Scientist: Which surface of the target does this binder cover? The target is a DUF2141 domain-containing protein from Cytophagales, and the design is a 67-residue minibinder.

Target: MKTILLLLALSYMYPSVGQSPVNFTVYVKQFAHQEGKLRVALFNSEGKYLKEACREMGAEIDNLEVVSVTFEGLPSGEYAISIYHDENGNGQLDANFMGIPTEDYAFSNNAPSRFGPASYSDARIEVSTNNNTHTINLN

Starting design: NIMAEIIKEIKEILKEKFQKEREEIIKERKEKGLGPFAVEAKVYEGYKERKKEWEELEKLLEKAENQ

Folding the sequences together gives this model.
Amino acid sequence: MKTILLLLALSYMYPSVGQSPVNFTVYVKQFAHQEGKLRVALFNSEGKYLKEACREMGAEIDNLEVVSVTFEGLPSGEYAISIYHDENGNGQLDANFMGIPTEDYAFSNNAPSRFGPASYSDARIEVSTNNNTHTINLN
Amino acid sequence: NIMAEIIKEIKEILKEKFQKEREEIIKERKEKGLGPFAVEAKVYEGYKERKKEWEELEKLLEKAENQ
């Protein structure tokens, strides 16, 4: 009993000990226009991928060539990123009558999304002090 | 021709059905606190069926317009 409680306490402490937070910057390129907002979501597990983001940010599109967002104090580790250009600011990825997105979107690694959202395995990236930026082109 | 006009009306009804189904998925996922890509993933599950239904109507319309 005491040994199990100690092991649980140690496992609960390991993520906060021995990891330095990282300021992680995502650069987004290839905006078609400046109306609306950029939406960026981070996912830190396959089970929550595209379901529950661990971080979310929006940004104004004040430059057609590049917009960046910075996630401050991000634990080092594995992530996947989804982005879209929310052209009307409604917080939804708009689509046509067939359900095909009509707003530009993309995923980390510019992972393929021809037949639906990119897979977690294609989109996953490592965030660390030595890998603290990522660039994504909109489709 | 009357048949082509009827098929066009059916296509508009089908469009409205598809949009309403998507709206229901958005509502359900929003109530669960899920983001927009969870909506997209669920909508994609039905894409093949919607495409098939639409393409069958397109074929019928072509046939009607050629008669």

Colleague: Two binder helices lie across a patch of strands and loops. The target's strands contribute S82, I83 and Y84, and its loops supply L50, L93, F97 through P101, and the stretch around F115. The structures and binding outcomes here all come from computation, with none measured experimentally.

Scientist: The first trial is K30H/R50I/W54I. Binder K30 grazes target Q92, R50 touches target M98 and hydrogen-bonds to its backbone, and W54 rests on target F97 and M98. What happens?

Colleague: Predicted binding is weaker, so the starting design remains the running best. No reliable binding arrangement emerges. Losing the hydrogen bond or the broad tryptophan ring could matter, but the changes cannot be separated here.

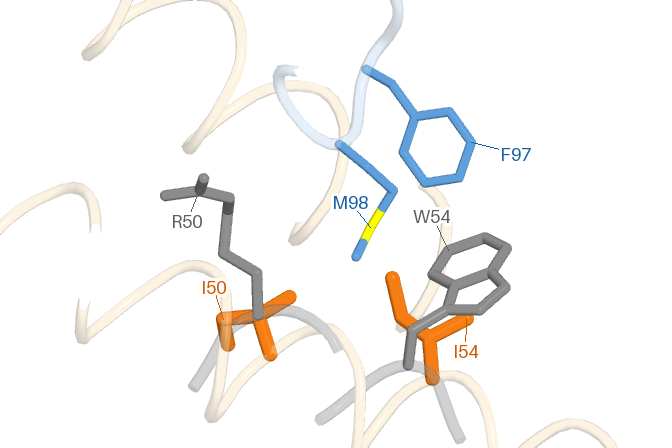
W54I and R50I overlaid on the earlier pose near target F97 and M98, with old side chains gray, new ones orange and target residues blue. Here and below, any dashes link polar atoms that lie close in one sampled model; only those that persist from model to model count as bonds in the text.

Scientist: In helix 1, binder R22 hydrogen-bonds to the backbone of target L93. What about R22Y?

Colleague: That is predicted to be damaging, and the binder's placement becomes uncertain. A rigid tyrosine probably cannot reach the backbone as the flexible arginine does.

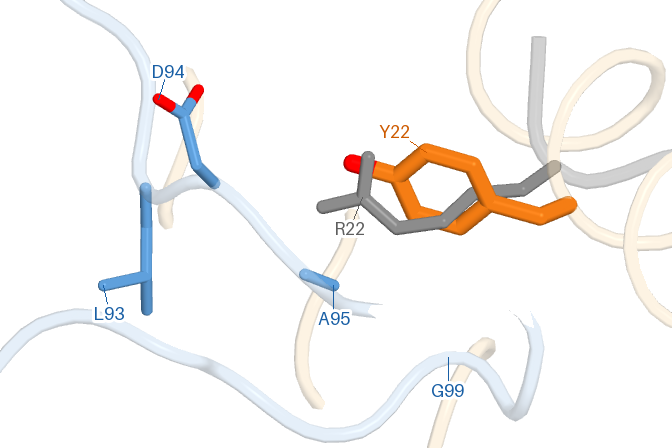
R22Y beside target L93, D94, A95 and G99.

Scientist: On the same helix, Q19 lies against target F97. How does Q19I fare?

Colleague: It is a better predicted binder and becomes the running best. Isoleucine meets the same F97, so the gain plausibly comes from setting a nonpolar side chain against the aromatic ring in place of an amide.

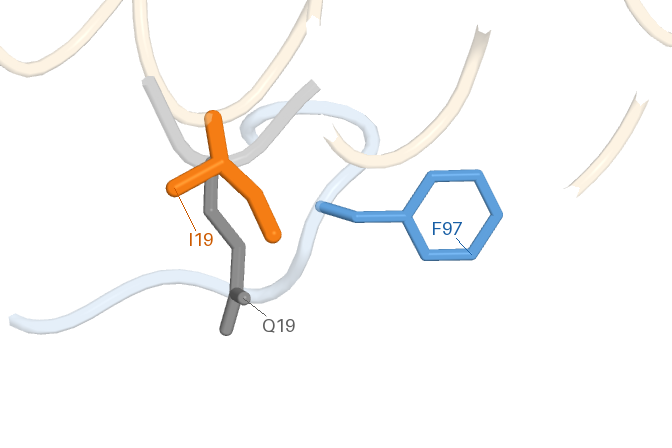
Q19I next to target F97.

Scientist: F37S/V43L/K51F alters helix 2. Binder F37 contacts target L50, S82, I83 and Y84, V43 meets target G99, and binder K51 brushes target M98. The result?

Colleague: Predicted binding is much weaker, with no dependable model of the complex. Replacing a large hydrophobic ring with serine is a likely contributor, although this trial does not isolate it.

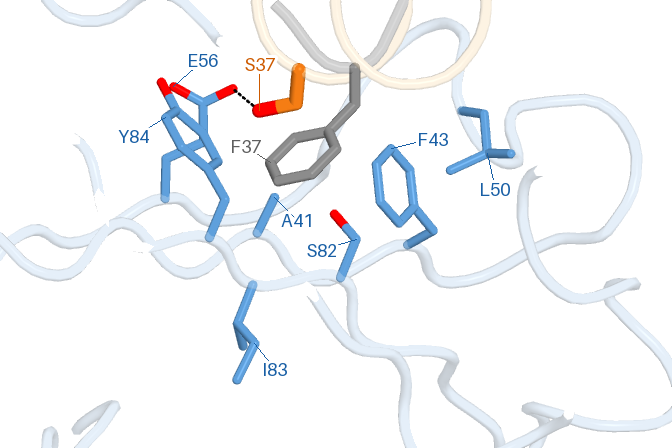
F37S near target L50, S82, I83 and Y84.

Scientist: Binder E40, also in helix 2, sits against target L93, P101 and P117. What does E40Y do?

Colleague: It is predicted to be highly advantageous and joins Q19I in the running best. Tyrosine keeps those neighbors, adds target Y105 and G116, and hydrogen-bonds to Y105, while binder R22 loses contact with target A95. An aromatic ring probably suits this leucine and proline surface better than a carboxylate, which is costly to remove from water.

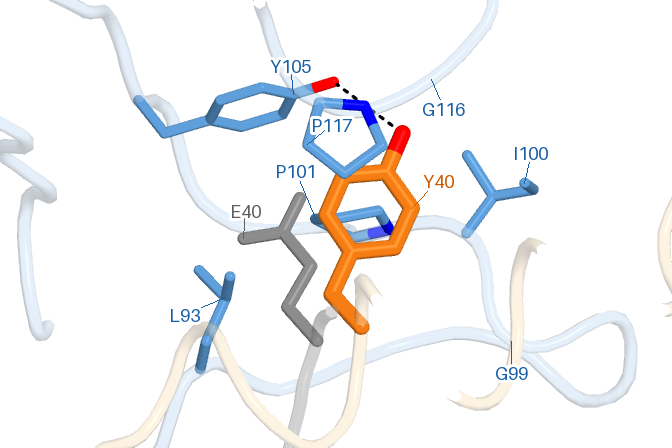
E40Y among target L93, P101, Y105, G116 and P117.

Scientist: Binder F37 now touches target L50, S82, I83, Y84, L93, Y105 and F107. How does F37L compare?

Colleague: It is computed to be unfavorable. Leucine reaches only target S82, L93 and F107. Binder R22 regains target A95, but the backbone hydrogen bond between binder G35 and target K51 disappears. Leucine is hydrophobic, yet apparently fills this pocket less completely.

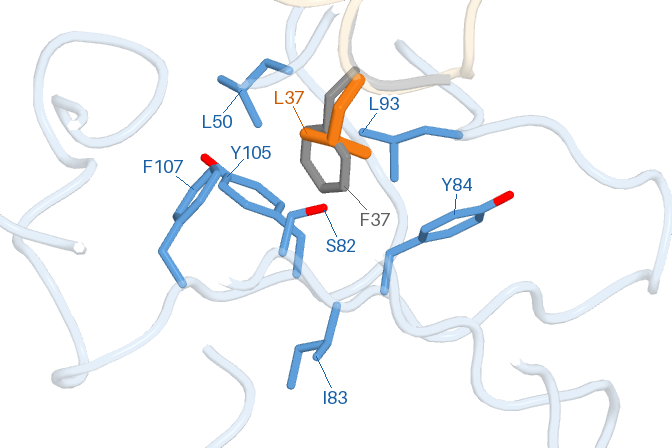
F37L with target L50, S82, Y84, L93 and F107.

Scientist: And F37G, in that same pocket?

Colleague: That variant is a far poorer predicted binder and cannot be placed with confidence. Glycine leaves no side chain to occupy the space and may also loosen the helix.

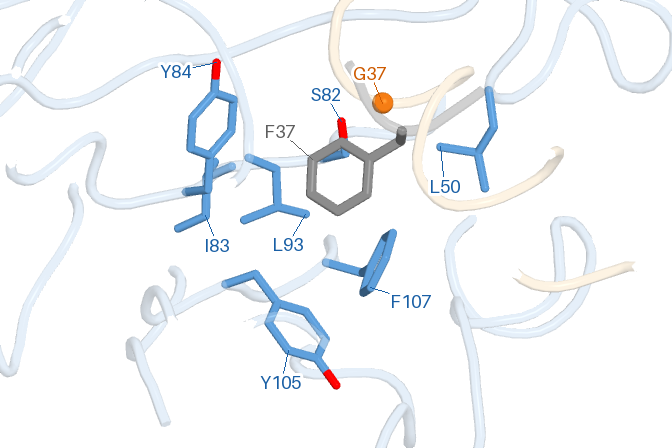
F37G with target S82, I83, Y84, Y105 and F107.

Scientist: Binder K51 only skims target M98. What comes of K51H?

Colleague: It is predicted to be tolerated, with essentially no difference, and the running best keeps lysine. Histidine makes an equally marginal contact with M98, which may be why the swap matters so little.

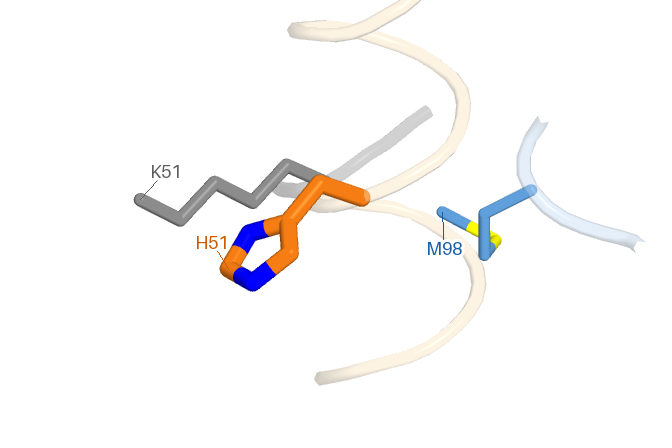
Binder K51H near target M98.

Scientist: Further along helix 2, W54 leans on target F97. What about W54E?

Colleague: The change is predicted to be severely damaging, and no trustworthy pose remains. Glutamate presumably cannot replace the broad ring against F97, and it brings a charge to a hydrophobic loop.

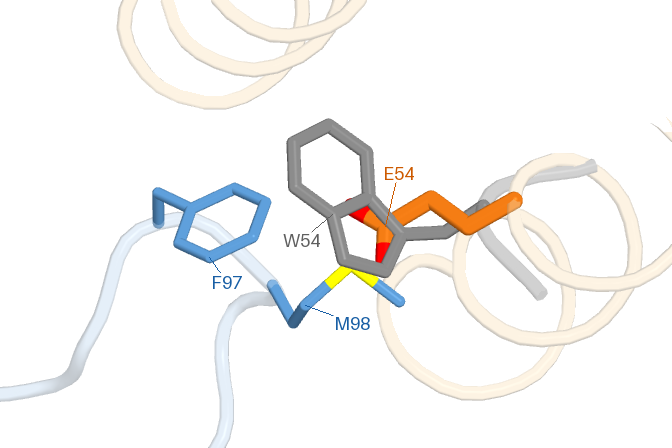
W54E overlaid on the earlier pose beside target F97 and M98.

Scientist: Binder Y40 contacts target L93, P101, G116 and P117, and both touches and hydrogen-bonds to Y105. How does Y40I turn out?

Colleague: It is computed to be strongly unfavorable. Isoleucine retains target L93, P101 and P117 but loses G116 and Y105, hydrogen bond included. Hydrophobicity alone seems insufficient without tyrosine's reach.

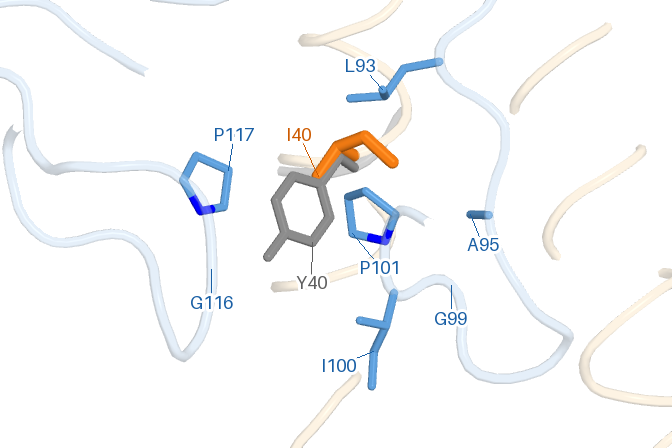
Y40I among target L93, P101, G116 and P117.

Scientist: Back at the pocket between target L50 and the strands, what does F37T give?

Colleague: Much weaker predicted binding. Threonine touches only target S82. Binder A41 picks up target L50, but binder G35 loses its hydrogen bond to target K51. The small, partly polar side chain probably leaves most of the pocket unfilled.

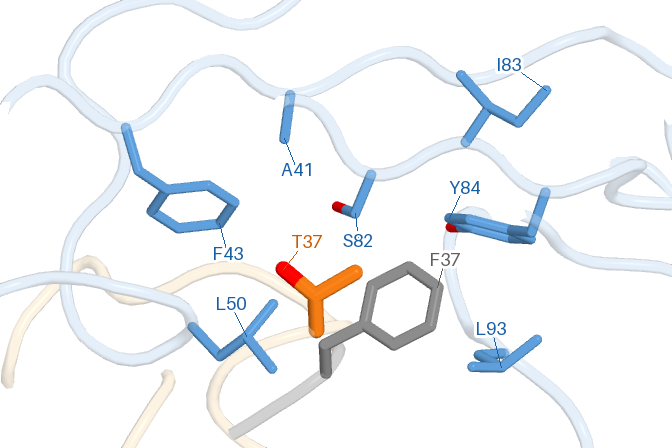
F37T near target L50, S82, Y84 and L93.

Scientist: In the binder's connecting loop, L34 lies against target K51 and E52. What happens with L34I?

Colleague: It is a poorer predicted binder. Isoleucine hardly reaches target K51, the binder G35 hydrogen bond goes, and binder Y40 loses its packing against target Y105 and G116. Branching close to the backbone may shift the loop and the helix that follows.

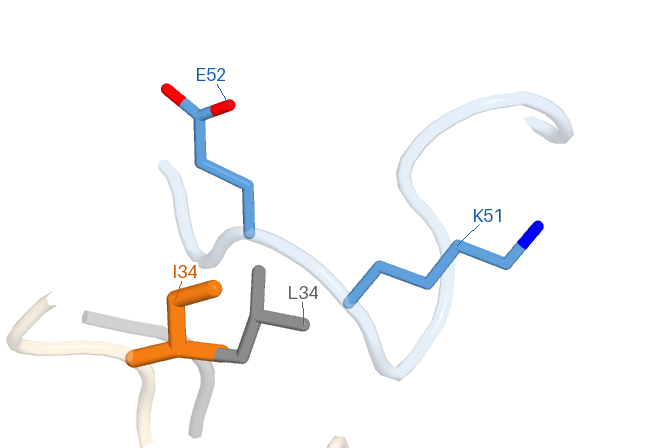
L34I beside target K51 and E52.

Scientist: F37K/Y40L/K51M changes the binder's ring in the strand pocket, its tyrosine by target Y105, and its lysine at the edge of target M98. How does that fare?

Colleague: The combination is predicted to be very damaging, leaving the binding arrangement unresolved. Removing both rings is a plausible cause, though each change's share is unknown.

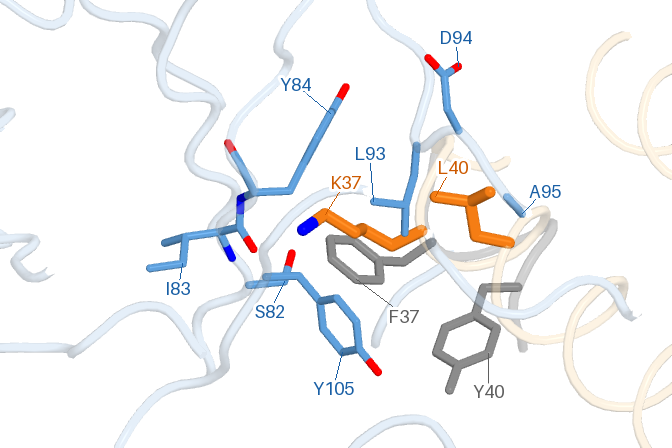
F37K and Y40L overlaid on the earlier pose near target S82, Y84, L93 and Y105.

Scientist: What about Y40T, where tyrosine spans target L93, Y105 and the prolines?

Colleague: Predicted binding is far weaker. Threonine keeps only target L93 and P117. Binder R22 gains target A95 and binder Y44 gains target P101, but the G35 hydrogen bond and binder Y47's contact with target M98 are lost. Threonine is probably too short to bridge the site.

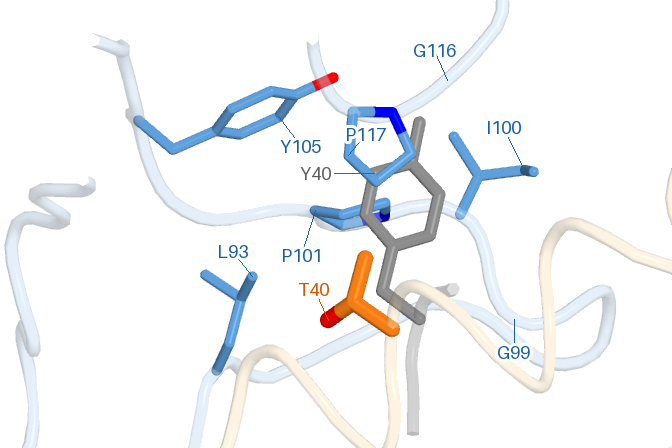
Y40T among target L93, P101, Y105 and P117.

Scientist: And F37K alone, replacing the ring that meets target Y84 and F107?

Colleague: It is computed to be highly unfavorable even alone, and yields no credible pose. Lysine has length, but burying its charge among largely nonpolar neighbors is likely to be costly.

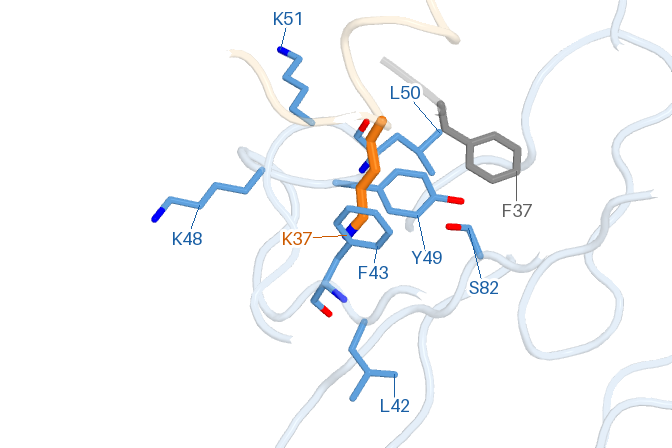
F37K overlaid on the earlier pose near target Y49, L50, K51 and S82.

Scientist: Y40D replaces the hydrogen-bond partner of target Y105. What is the outcome?

Colleague: The variant is a much poorer predicted binder, with no well-defined position on the target. Aspartate is short and charged, and the result fits the inference from glutamate that a carboxylate suits this surface badly.

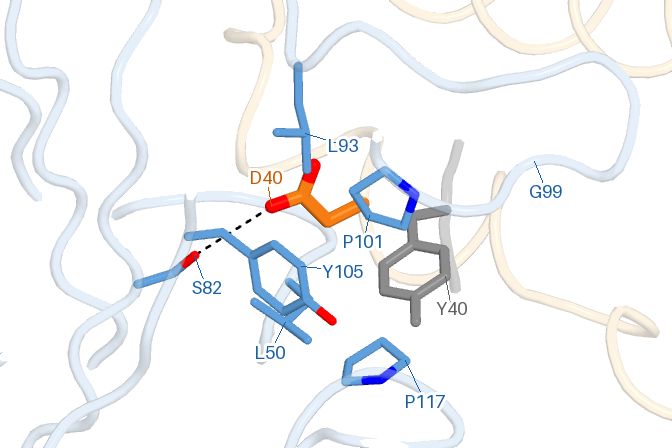
Y40D near target L93, P101, Y105 and P117.

Scientist: F37Y adds a hydroxyl to the ring that touches target I83, Y105, F107 and their neighbors. How does it compare?

Colleague: It is predicted to be severely damaging. Tyrosine holds target L50, S82, Y84 and L93 but loses I83, Y105 and F107, and binder Y40 no longer nestles against Y105. The pocket may lack room or a polar partner for the hydroxyl, so being aromatic is apparently not enough.

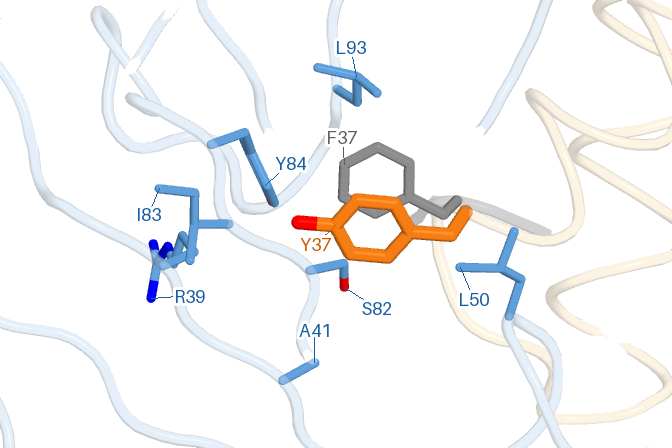
F37Y with target L50, S82, I83, Y84 and L93.

Scientist: Consider K15L/L34V/F37I. Binder K15 touches target F97, L34 meets target K51 and E52, and F37 occupies the strand pocket. What follows?

Colleague: Predicted binding is much weaker, and the complex is too uncertain to read contacts from. The earlier single changes cast suspicion on positions 34 and 37, but none of these exact substitutions is isolated.

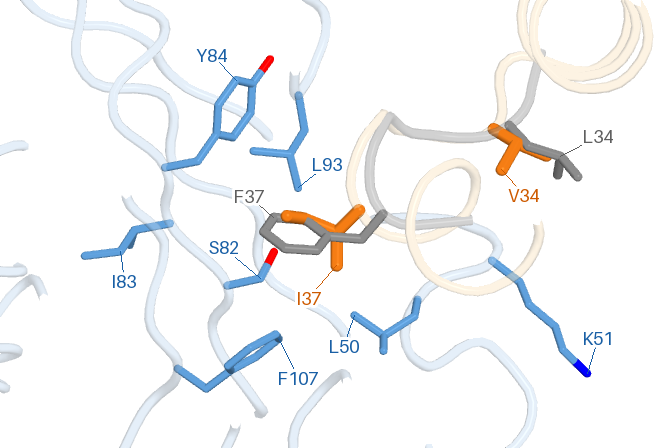
F37I and L34V near target L50, K51, Y84 and F107.

Scientist: What about I10E/L34Q/Y47L? Binder I10, in helix 1, has no consistent target contact, L34 adjoins target K51 and E52, and Y47, in helix 2, rests on target M98 and I100.

Colleague: Together they are computed to be favorable, and all enter the running best. Binder E10 still has no lasting contact, Q34 keeps target K51, and L47 keeps target M98 and I100. Binder R22 regains target A95, and binder K51 settles against target M98. Leucine may fit that nonpolar loop more snugly, but the contacts do not reveal which change is responsible.

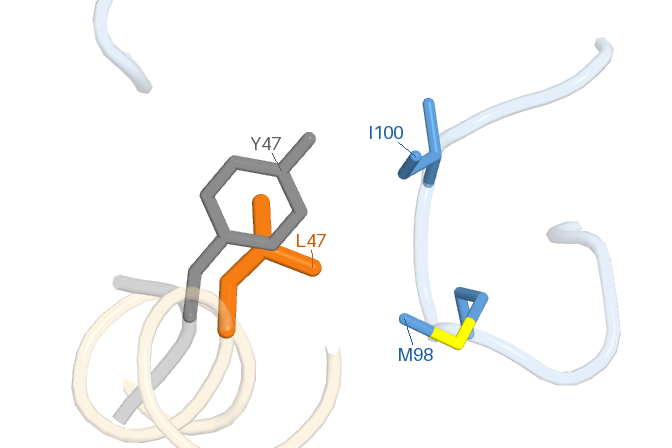
Y47L beside target M98 and I100.

Scientist: Which design is best overall?

Colleague: The one carrying I10E/Q19I/L34Q/E40Y/Y47L. It is a far better predicted binder than the start, and its interface is modelled with confidence.

Final design: NIMAEIIKEEKEILKEKFIKEREEIIKERKEKGQGPFAVYAKVYEGLKERKKEWEELEKLLEKAENQ

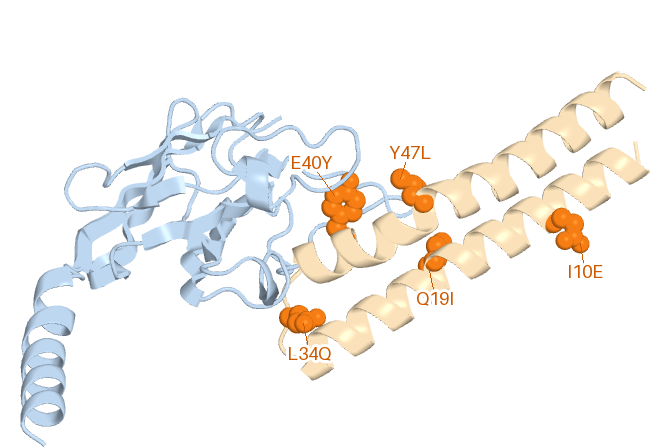
The whole final complex, with the target pale blue, the binder pale orange and side chains that differ from the start as orange spheres.

Scientist: So what does this target want from a binder?

Colleague: The predictions favor two distinct rings on helix 2. Binder position 37 does best with phenylalanine, reaching from target L50 to Y105 and F107, and even tyrosine falls far short. Position 40 does best with tyrosine across target L93, P101, Y105, G116 and P117. Its hydrogen bond to Y105 is not seen in the final model, so the ring's coverage may matter more.

They also favor nonpolar cover for target F97, from isoleucine at binder position 19 and tryptophan at 54. Leucine at 47 and glutamine at 34 are supported only in combination with I10E, while binder position 51 accepts lysine or histidine. The final model retains hydrogen bonds from binder R22, A38, Y44 and R50 to the target backbone at L93, L50, F115 and M98, respectively, though only R22 is probed alone.

The predictions argue against small, aliphatic or charged replacements at binder positions 37 and 40, glutamate at 54, tyrosine at 22, and isoleucine at 34.